Student: The target is a BppU N-terminal domain-containing protein from an uncultured Caudovirales phage: MSLNFSHIKADTFDQVNFELKINDVAKNLTGAIIRMQLRTNADNVTPALSLTSVGSAGITITSPTAGLFRINTQIIDIPVYDYEYDIEIKFADNTVKTYVQGIFSITQEITR

The starting nanobody, numbered sequentially along its chain, is: EVQLVESGGGLVQAGGSLRLSCVASGIDVADSELAWYRQPPGNERDWVATIVRDLRMYADSVKGRFTVSRDNAKNTLYLQMNSLEPEDTATYYCWDDEGRIWGQGTLVTVSS

The two are predicted to dock like this:
Amino acid sequence: MSLNFSHIKADTFDQVNFELKINDVAKNLTGAIIRMQLRTNADNVTPALSLTSVGSAGITITSPTAGLFRINTQIIDIPVYDYEYDIEIKFADNTVKTYVQGIFSITQEITR
Amino acid sequence: EVQLVESGGGLVQAGGSLRLSCVASGIDVADSELAWYRQPPGNERDWVATIVRDLRMYADSVKGRFTVSRDNAKNTLYLQMNSLEPEDTATYYCWDDEGRIWGQGTLVTVSS
């Protein structure tokens, strides 16, 4: 149901590659904007982390016509917590859909 | 009772292809979060690919070479593996995230 992540604070987050298919047909992402935000609570005004495909700032649409995008390799150094997150896509026709949601857990590193 | 039965493993030369199958019972593949993991000899299980609703996700090591899919009529999960390399040698497992159930595994050996 929900997709959950677990990541050690300040470690490099290895890229995760996504393929979006609707009824086994690639969803065209041309002109789309993809955003992923982590919040301690859905009601909080300020996210702890905000990633976007605009300028490839944490997310890259790698092949729009094939429905391919990724969360980029990056260091994630936000406080230890079990964050709520989602991935939202705004399509060229201004349709907005949330495709993934869940918990993104940041756990404490031991070696410093 | 949820059961997952993998098949399709075997010996293949580098550059070759295989398709693994995971026949599910006790769950509906269409509504489940299902994944492939692999365990190389002497190592821990590594995540390979996940399918949930309209999204497919891939580890960076298999991106572009492996494709996860399902056939809802046959209640079966697939892993199509192309351009196989010796480091892909492992026992491959099907995983049901909700039921927290592993299949028995199917061995893939890639020779140089």

Tutor: All structures and binding outcomes here are computed predictions, not measurements.

Student: Is the S32A variant predicted to bind worse than the starting template?

Tutor: No, they're comparable, so the template stays. Neither serine nor alanine at this CDR1 position keeps contact with the target.

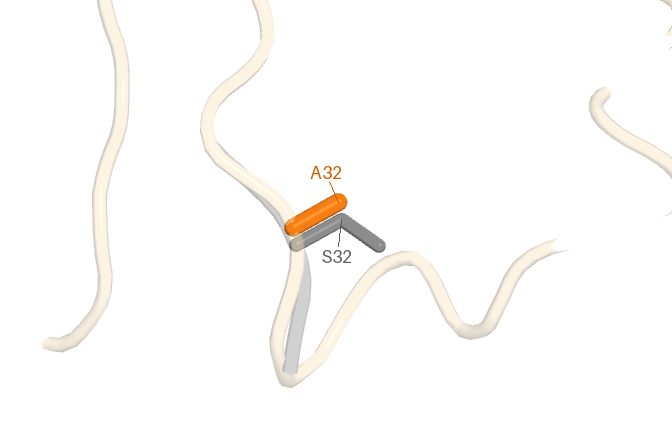
S32A has no target residue near enough to draw; close-ups show old side chains in gray, new ones in orange and target residues in blue. Only one of the repeated predictions is pictured each time, with dashes for its possible hydrogen bonds; the text goes by what most predictions agree on, which may be fewer bonds.

Student: What is the expected binding outcome of R53G?

Tutor: Probably improved binding, and this becomes the template. In CDR2, Arg53 only grazes target Met1 and Tyr99, and glycine grazes Met1. Shedding a bulky, little-used side chain may help the loop settle.

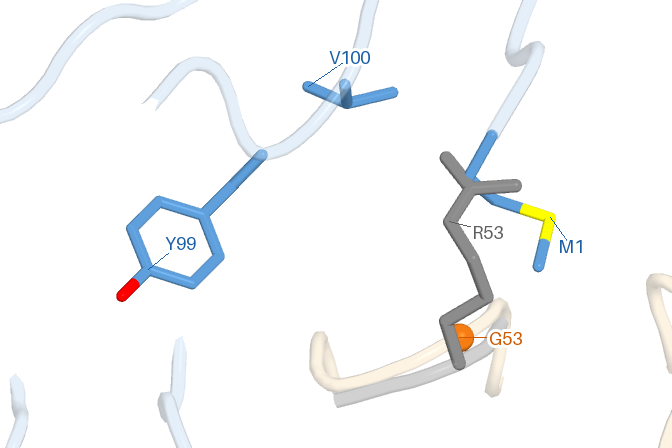
R53G with target Met1, Tyr99 and Val100.

Student: Is the V52G, R56K, Y58N variant an improvement or a regression?

Tutor: A predicted regression, so it is dropped. CDR2 keeps its backbone hydrogen bonds, but Gly52 loses packing on target Met1, and Lys56 lacks arginine's packing on target Lys21 and salt bridge to Asp24. Added contacts, including Asn58's with target Asn17, apparently don't compensate, though no single substitution can be blamed.

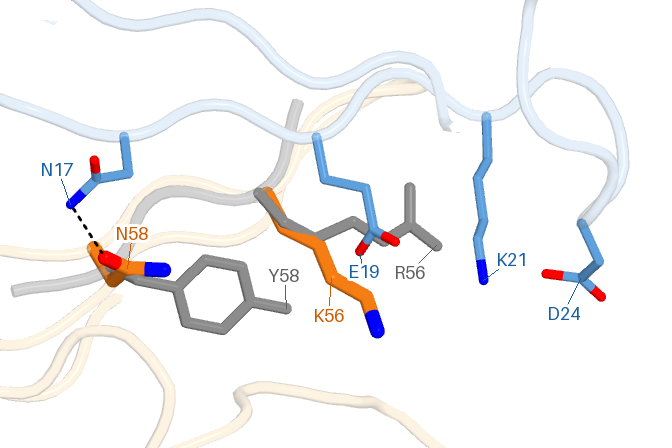
R56K and Y58N with target Asn17, Glu19, Lys21 and Asp24.

Student: Does the nanobody bind better with D54S?

Tutor: No, the prediction is about the same, so Asp54 stays. Serine keeps the backbone pairing with target Lys21, adds a hydrogen bond there, and trades packing on target Ile22 for Tyr99, seemingly an even exchange.

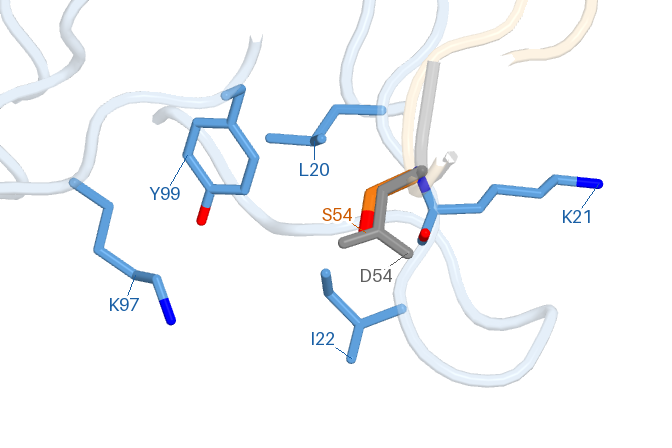
D54S with target Lys21, Ile22 and Tyr99.

Student: Does the L55H variant hold the target more tightly?

Tutor: Seemingly not; its predicted grip loosens greatly, and it is discarded. Binder Leu55 nestles among target Phe18, Leu20, Phe69, Tyr99 and Val100. The variant cannot be placed reliably, but polar histidine plausibly suits that hydrophobic patch poorly.

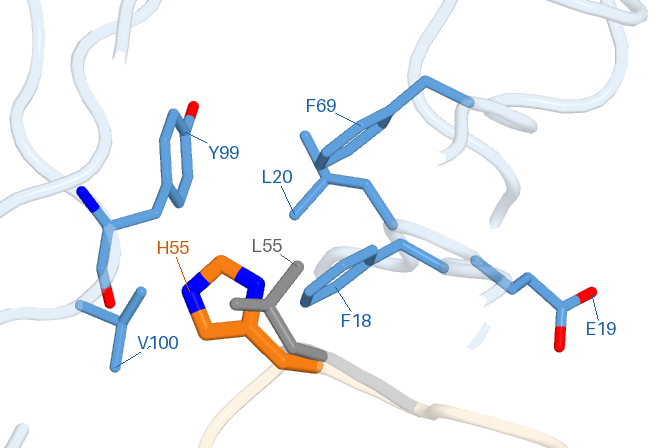
L55H laid onto the template's pose, with target Phe18, Leu20, Phe69, Tyr99 and Val100.

Student: How does E98K affect the bound state?

Tutor: It is predicted to be stabilised, and Lys98 is kept. Neither residue at this CDR3 position steadily touches the target. Binder Glu33 gains packing on target Ser2, but the contacts offer no clear explanation.

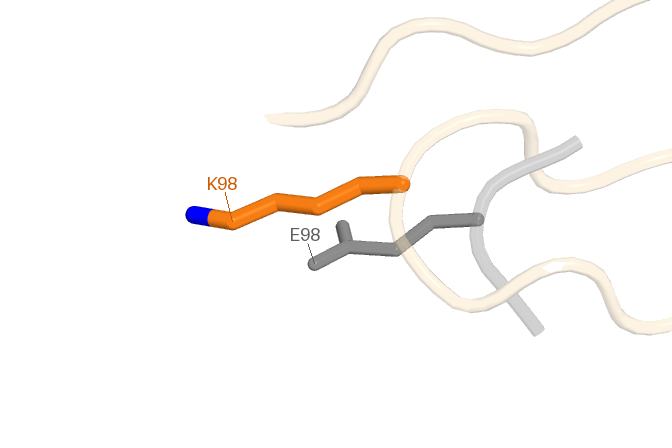
E98K, with no target residue near enough to draw.

Student: Is the E33S, D97S variant worse at binding than the template?

Tutor: No, it's predicted to be better, and both carry forward. In CDR1, Ser33 gives up glutamate's hydrogen bond and packing with target Ser2, while binder position 97 has no lasting contact either way. Binder Val52 gains packing on target Leu3 and Val100, and binder Asp54 on target Tyr99, so the pair may let CDR2 sit closer.

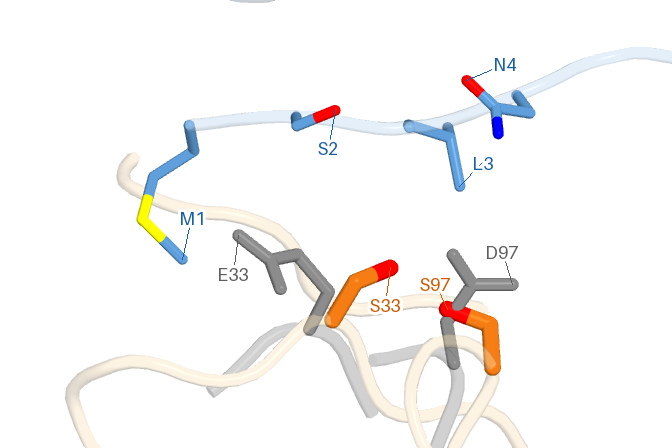
E33S and D97S with target Met1, Ser2, Leu3 and Asn4.

Student: What is the expected outcome of R56W?

Tutor: Probably much weaker binding, so Arg56 stays. Tryptophan keeps the backbone bond to target Glu19 and packing on Lys21, but loses packing on Glu19 and the Asp24 salt bridge. Lysine also missed that bridge, suggesting arginine's reach matters alongside its charge.

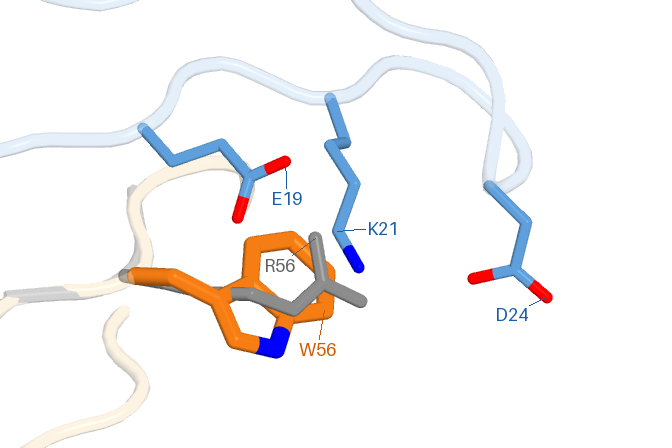
R56W with target Glu19, Lys21 and Asp24.

Student: Is combining G53Y, L55F and A59V an improvement or a regression?

Tutor: A large predicted regression, with no dependable pose, so the template stands. Binder Gly53 and Ala59 only brush the target, whereas Leu55 fills the hydrophobic patch. All three substitutions add bulk, so crowding is plausible, but its source is unresolved.

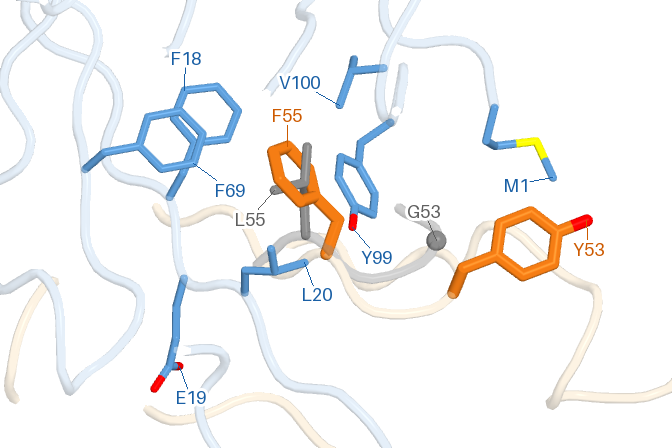
L55F and G53Y with target Met1, Phe18, Leu20 and Tyr99.

Student: Does the nanobody bind better with D54R and M57W?

Tutor: No, it is predicted to be far worse, and neither is kept. In the template, Asp54 rests against target Ile22 and Tyr99, and Met57 against target Leu3, Phe5, Val16 and Phe18. Either the charge reversal or the large ring could interfere; there is no trustworthy pose to tell.

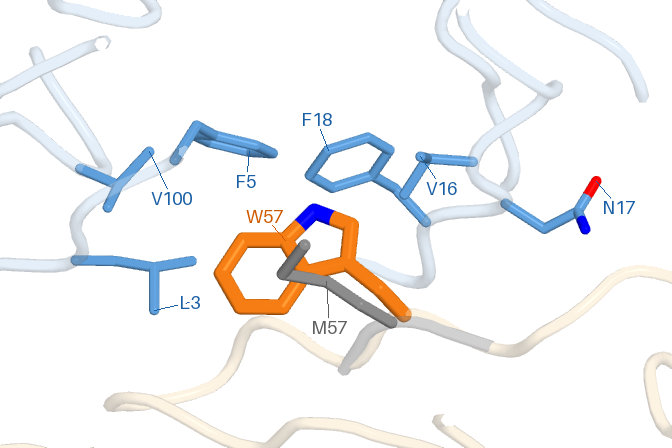
M57W laid onto the template's pose, with target Leu3, Phe5, Val16 and Phe18.

Student: Does the Y58W variant hold on more tightly?

Tutor: Seemingly not; its modelled grip loosens, so Tyr58 stays. Tryptophan retains the hydrogen bonds to target Asn17 and adds packing on Asn17, Phe18 and Glu19, while framework Lys63 loses its packing on Asn17. More contact need not mean a better fit.

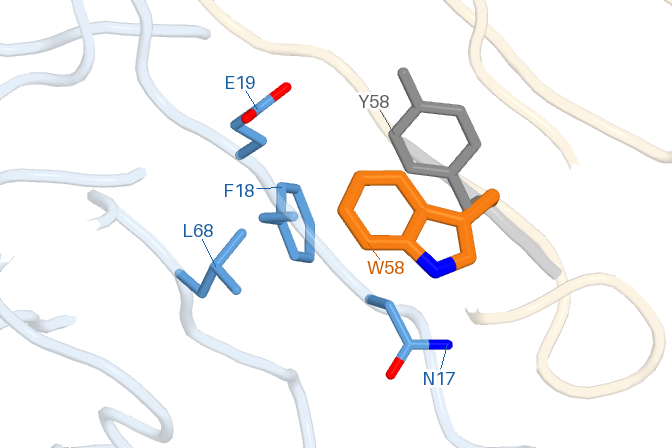
Y58W with target Asn17, Phe18 and Glu19.

Student: How would you characterise the impact of S33A and T50I on the bound state?

Tutor: It is essentially unaltered in the prediction, so neither is adopted. Binder position 33 remains peripheral. Ile50 packs against target Leu3, which threonine only skims, but binder Val52 loses that contact, perhaps cancelling the gain.

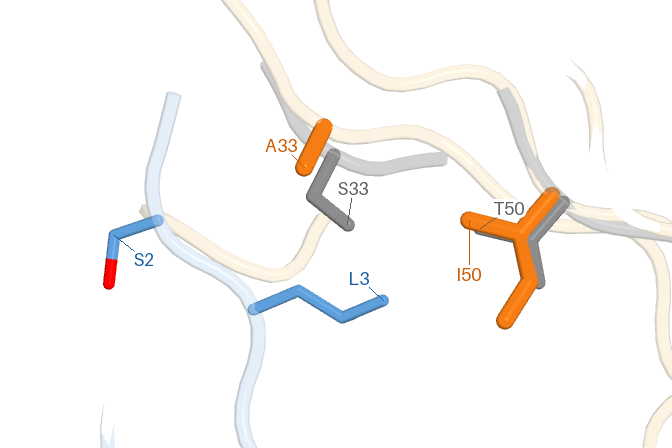
S33A and T50I with target Ser2 and Leu3.

Student: Is the G53Y, L55E, R56L variant worse at binding?

Tutor: Yes, far worse by prediction, and it is dropped. No credible pose emerges. Putting a charge into the hydrophobic patch and removing the bridge to target Asp24 are both likely costs, inseparable here from any effect of binder Tyr53.

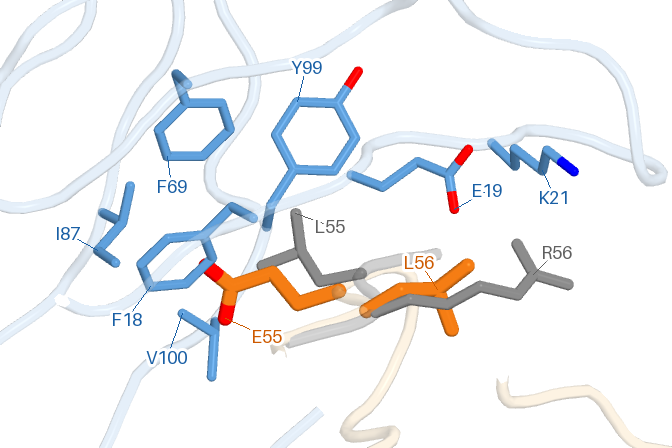
L55E and R56L laid onto the template's pose, with target Phe18, Glu19, Lys21 and Tyr99.

Student: What is the expected binding outcome of M57L?

Tutor: Probably unchanged binding, so the template stays. Leucine keeps methionine's packing on target Val16 and Phe18 but not Leu3 or Phe5, suggesting the shorter hydrophobic side chain covers enough.

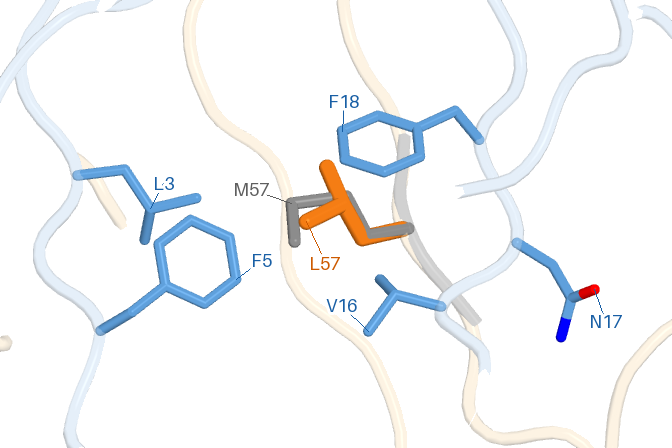
M57L with target Leu3, Phe5, Val16 and Phe18.

Student: Is the S33A, M57L, S97D variant an improvement or a regression?

Tutor: A predicted improvement, and the new template. Ala33 makes only glancing contact, and Leu57 again lies against target Val16 and Phe18. The restored Asp97, unlike serine, packs against target Leu3 and hydrogen-bonds to the backbone of target Asn4; binder Thr50 also gains packing on Leu3. That foothold may help, but Asp97 lacked it earlier, so it seems to depend on the combination.

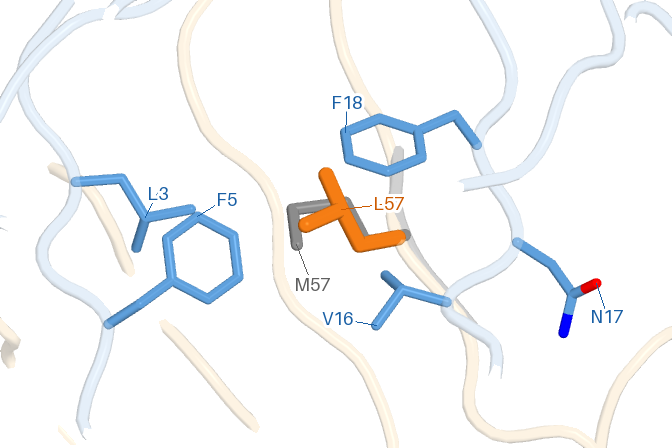
M57L with target Leu3, Phe5, Val16 and Phe18.

Student: Does the nanobody bind better with G53L, L57F and Y58V?

Tutor: No, predicted binding is far worse, and none is kept. The template's Leu57 meets target Val16 and Phe18, and its Tyr58 pairs with target Asn17. Reshaping these or enlarging Gly53 may spoil the fit, but the variant's placement is too uncertain to say.

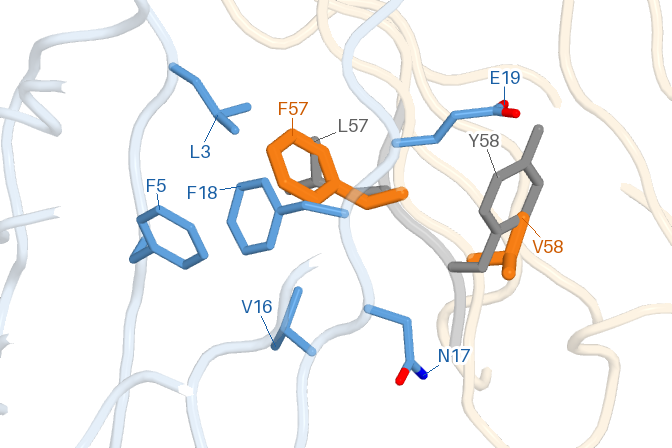
L57F and Y58V laid onto the template's pose, with target Val16, Asn17 and Phe18.

Student: Does the D54T, L55I variant hold the target more tightly?

Tutor: Seemingly not; its computed grip loosens sharply, so the template stands. Thr54 preserves aspartate's contacts, whereas Ile55 loses target Phe69 and Val100, and binder Asp97 loses its bond to target Asn4. Isoleucine's branch near the backbone may fit the patch poorly, though that substitution isn't isolated.

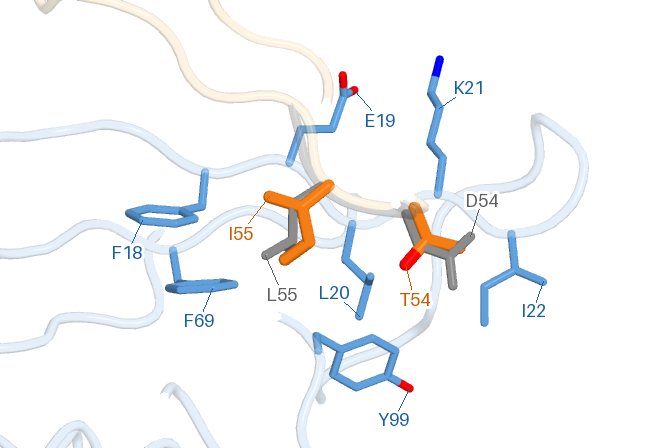
L55I and D54T with target Phe18, Leu20, Lys21, Ile22 and Phe69.

Student: Which design is best overall?

Tutor: The one carrying E33A, R53G, M57L and E98K, with a confidently modelled interface and far better predicted binding than the start: EVQLVESGGGLVQAGGSLRLSCVASGIDVADSALAWYRQPPGNERDWVATIVGDLRLYADSVKGRFTVSRDNAKNTLYLQMNSLEPEDTATYYCWDDKGRIWGQGTLVTVSS

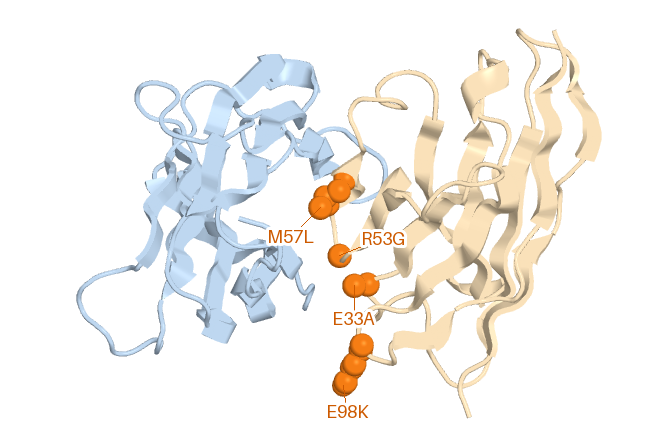
The whole complex, with the target pale blue, the binder pale orange and side chains differing from the start as orange spheres.

Student: What does this target want from a binder?

Tutor: The predictions favor a CDR2 that pairs with a target strand, the backbones of binder positions 54, 56 and 58 bonding to target Lys21, Glu19 and Asn17. On the binder, they favor leucine at 55 for the hydrophobic patch, arginine at 56 to reach target Asp24, leucine or methionine at 57, and tyrosine at 58. Around these, the best design has Val52 and Asp97 against the target's N-terminal residues, small side chains at 33 and 53, and lysine at 98.

They disfavor histidine at 55 and tryptophan at 56 or 58. Other replacements of Leu55 or Arg56, aromatics at 57, and tyrosine or leucine at 53 also look risky, though that evidence comes only from combined substitutions.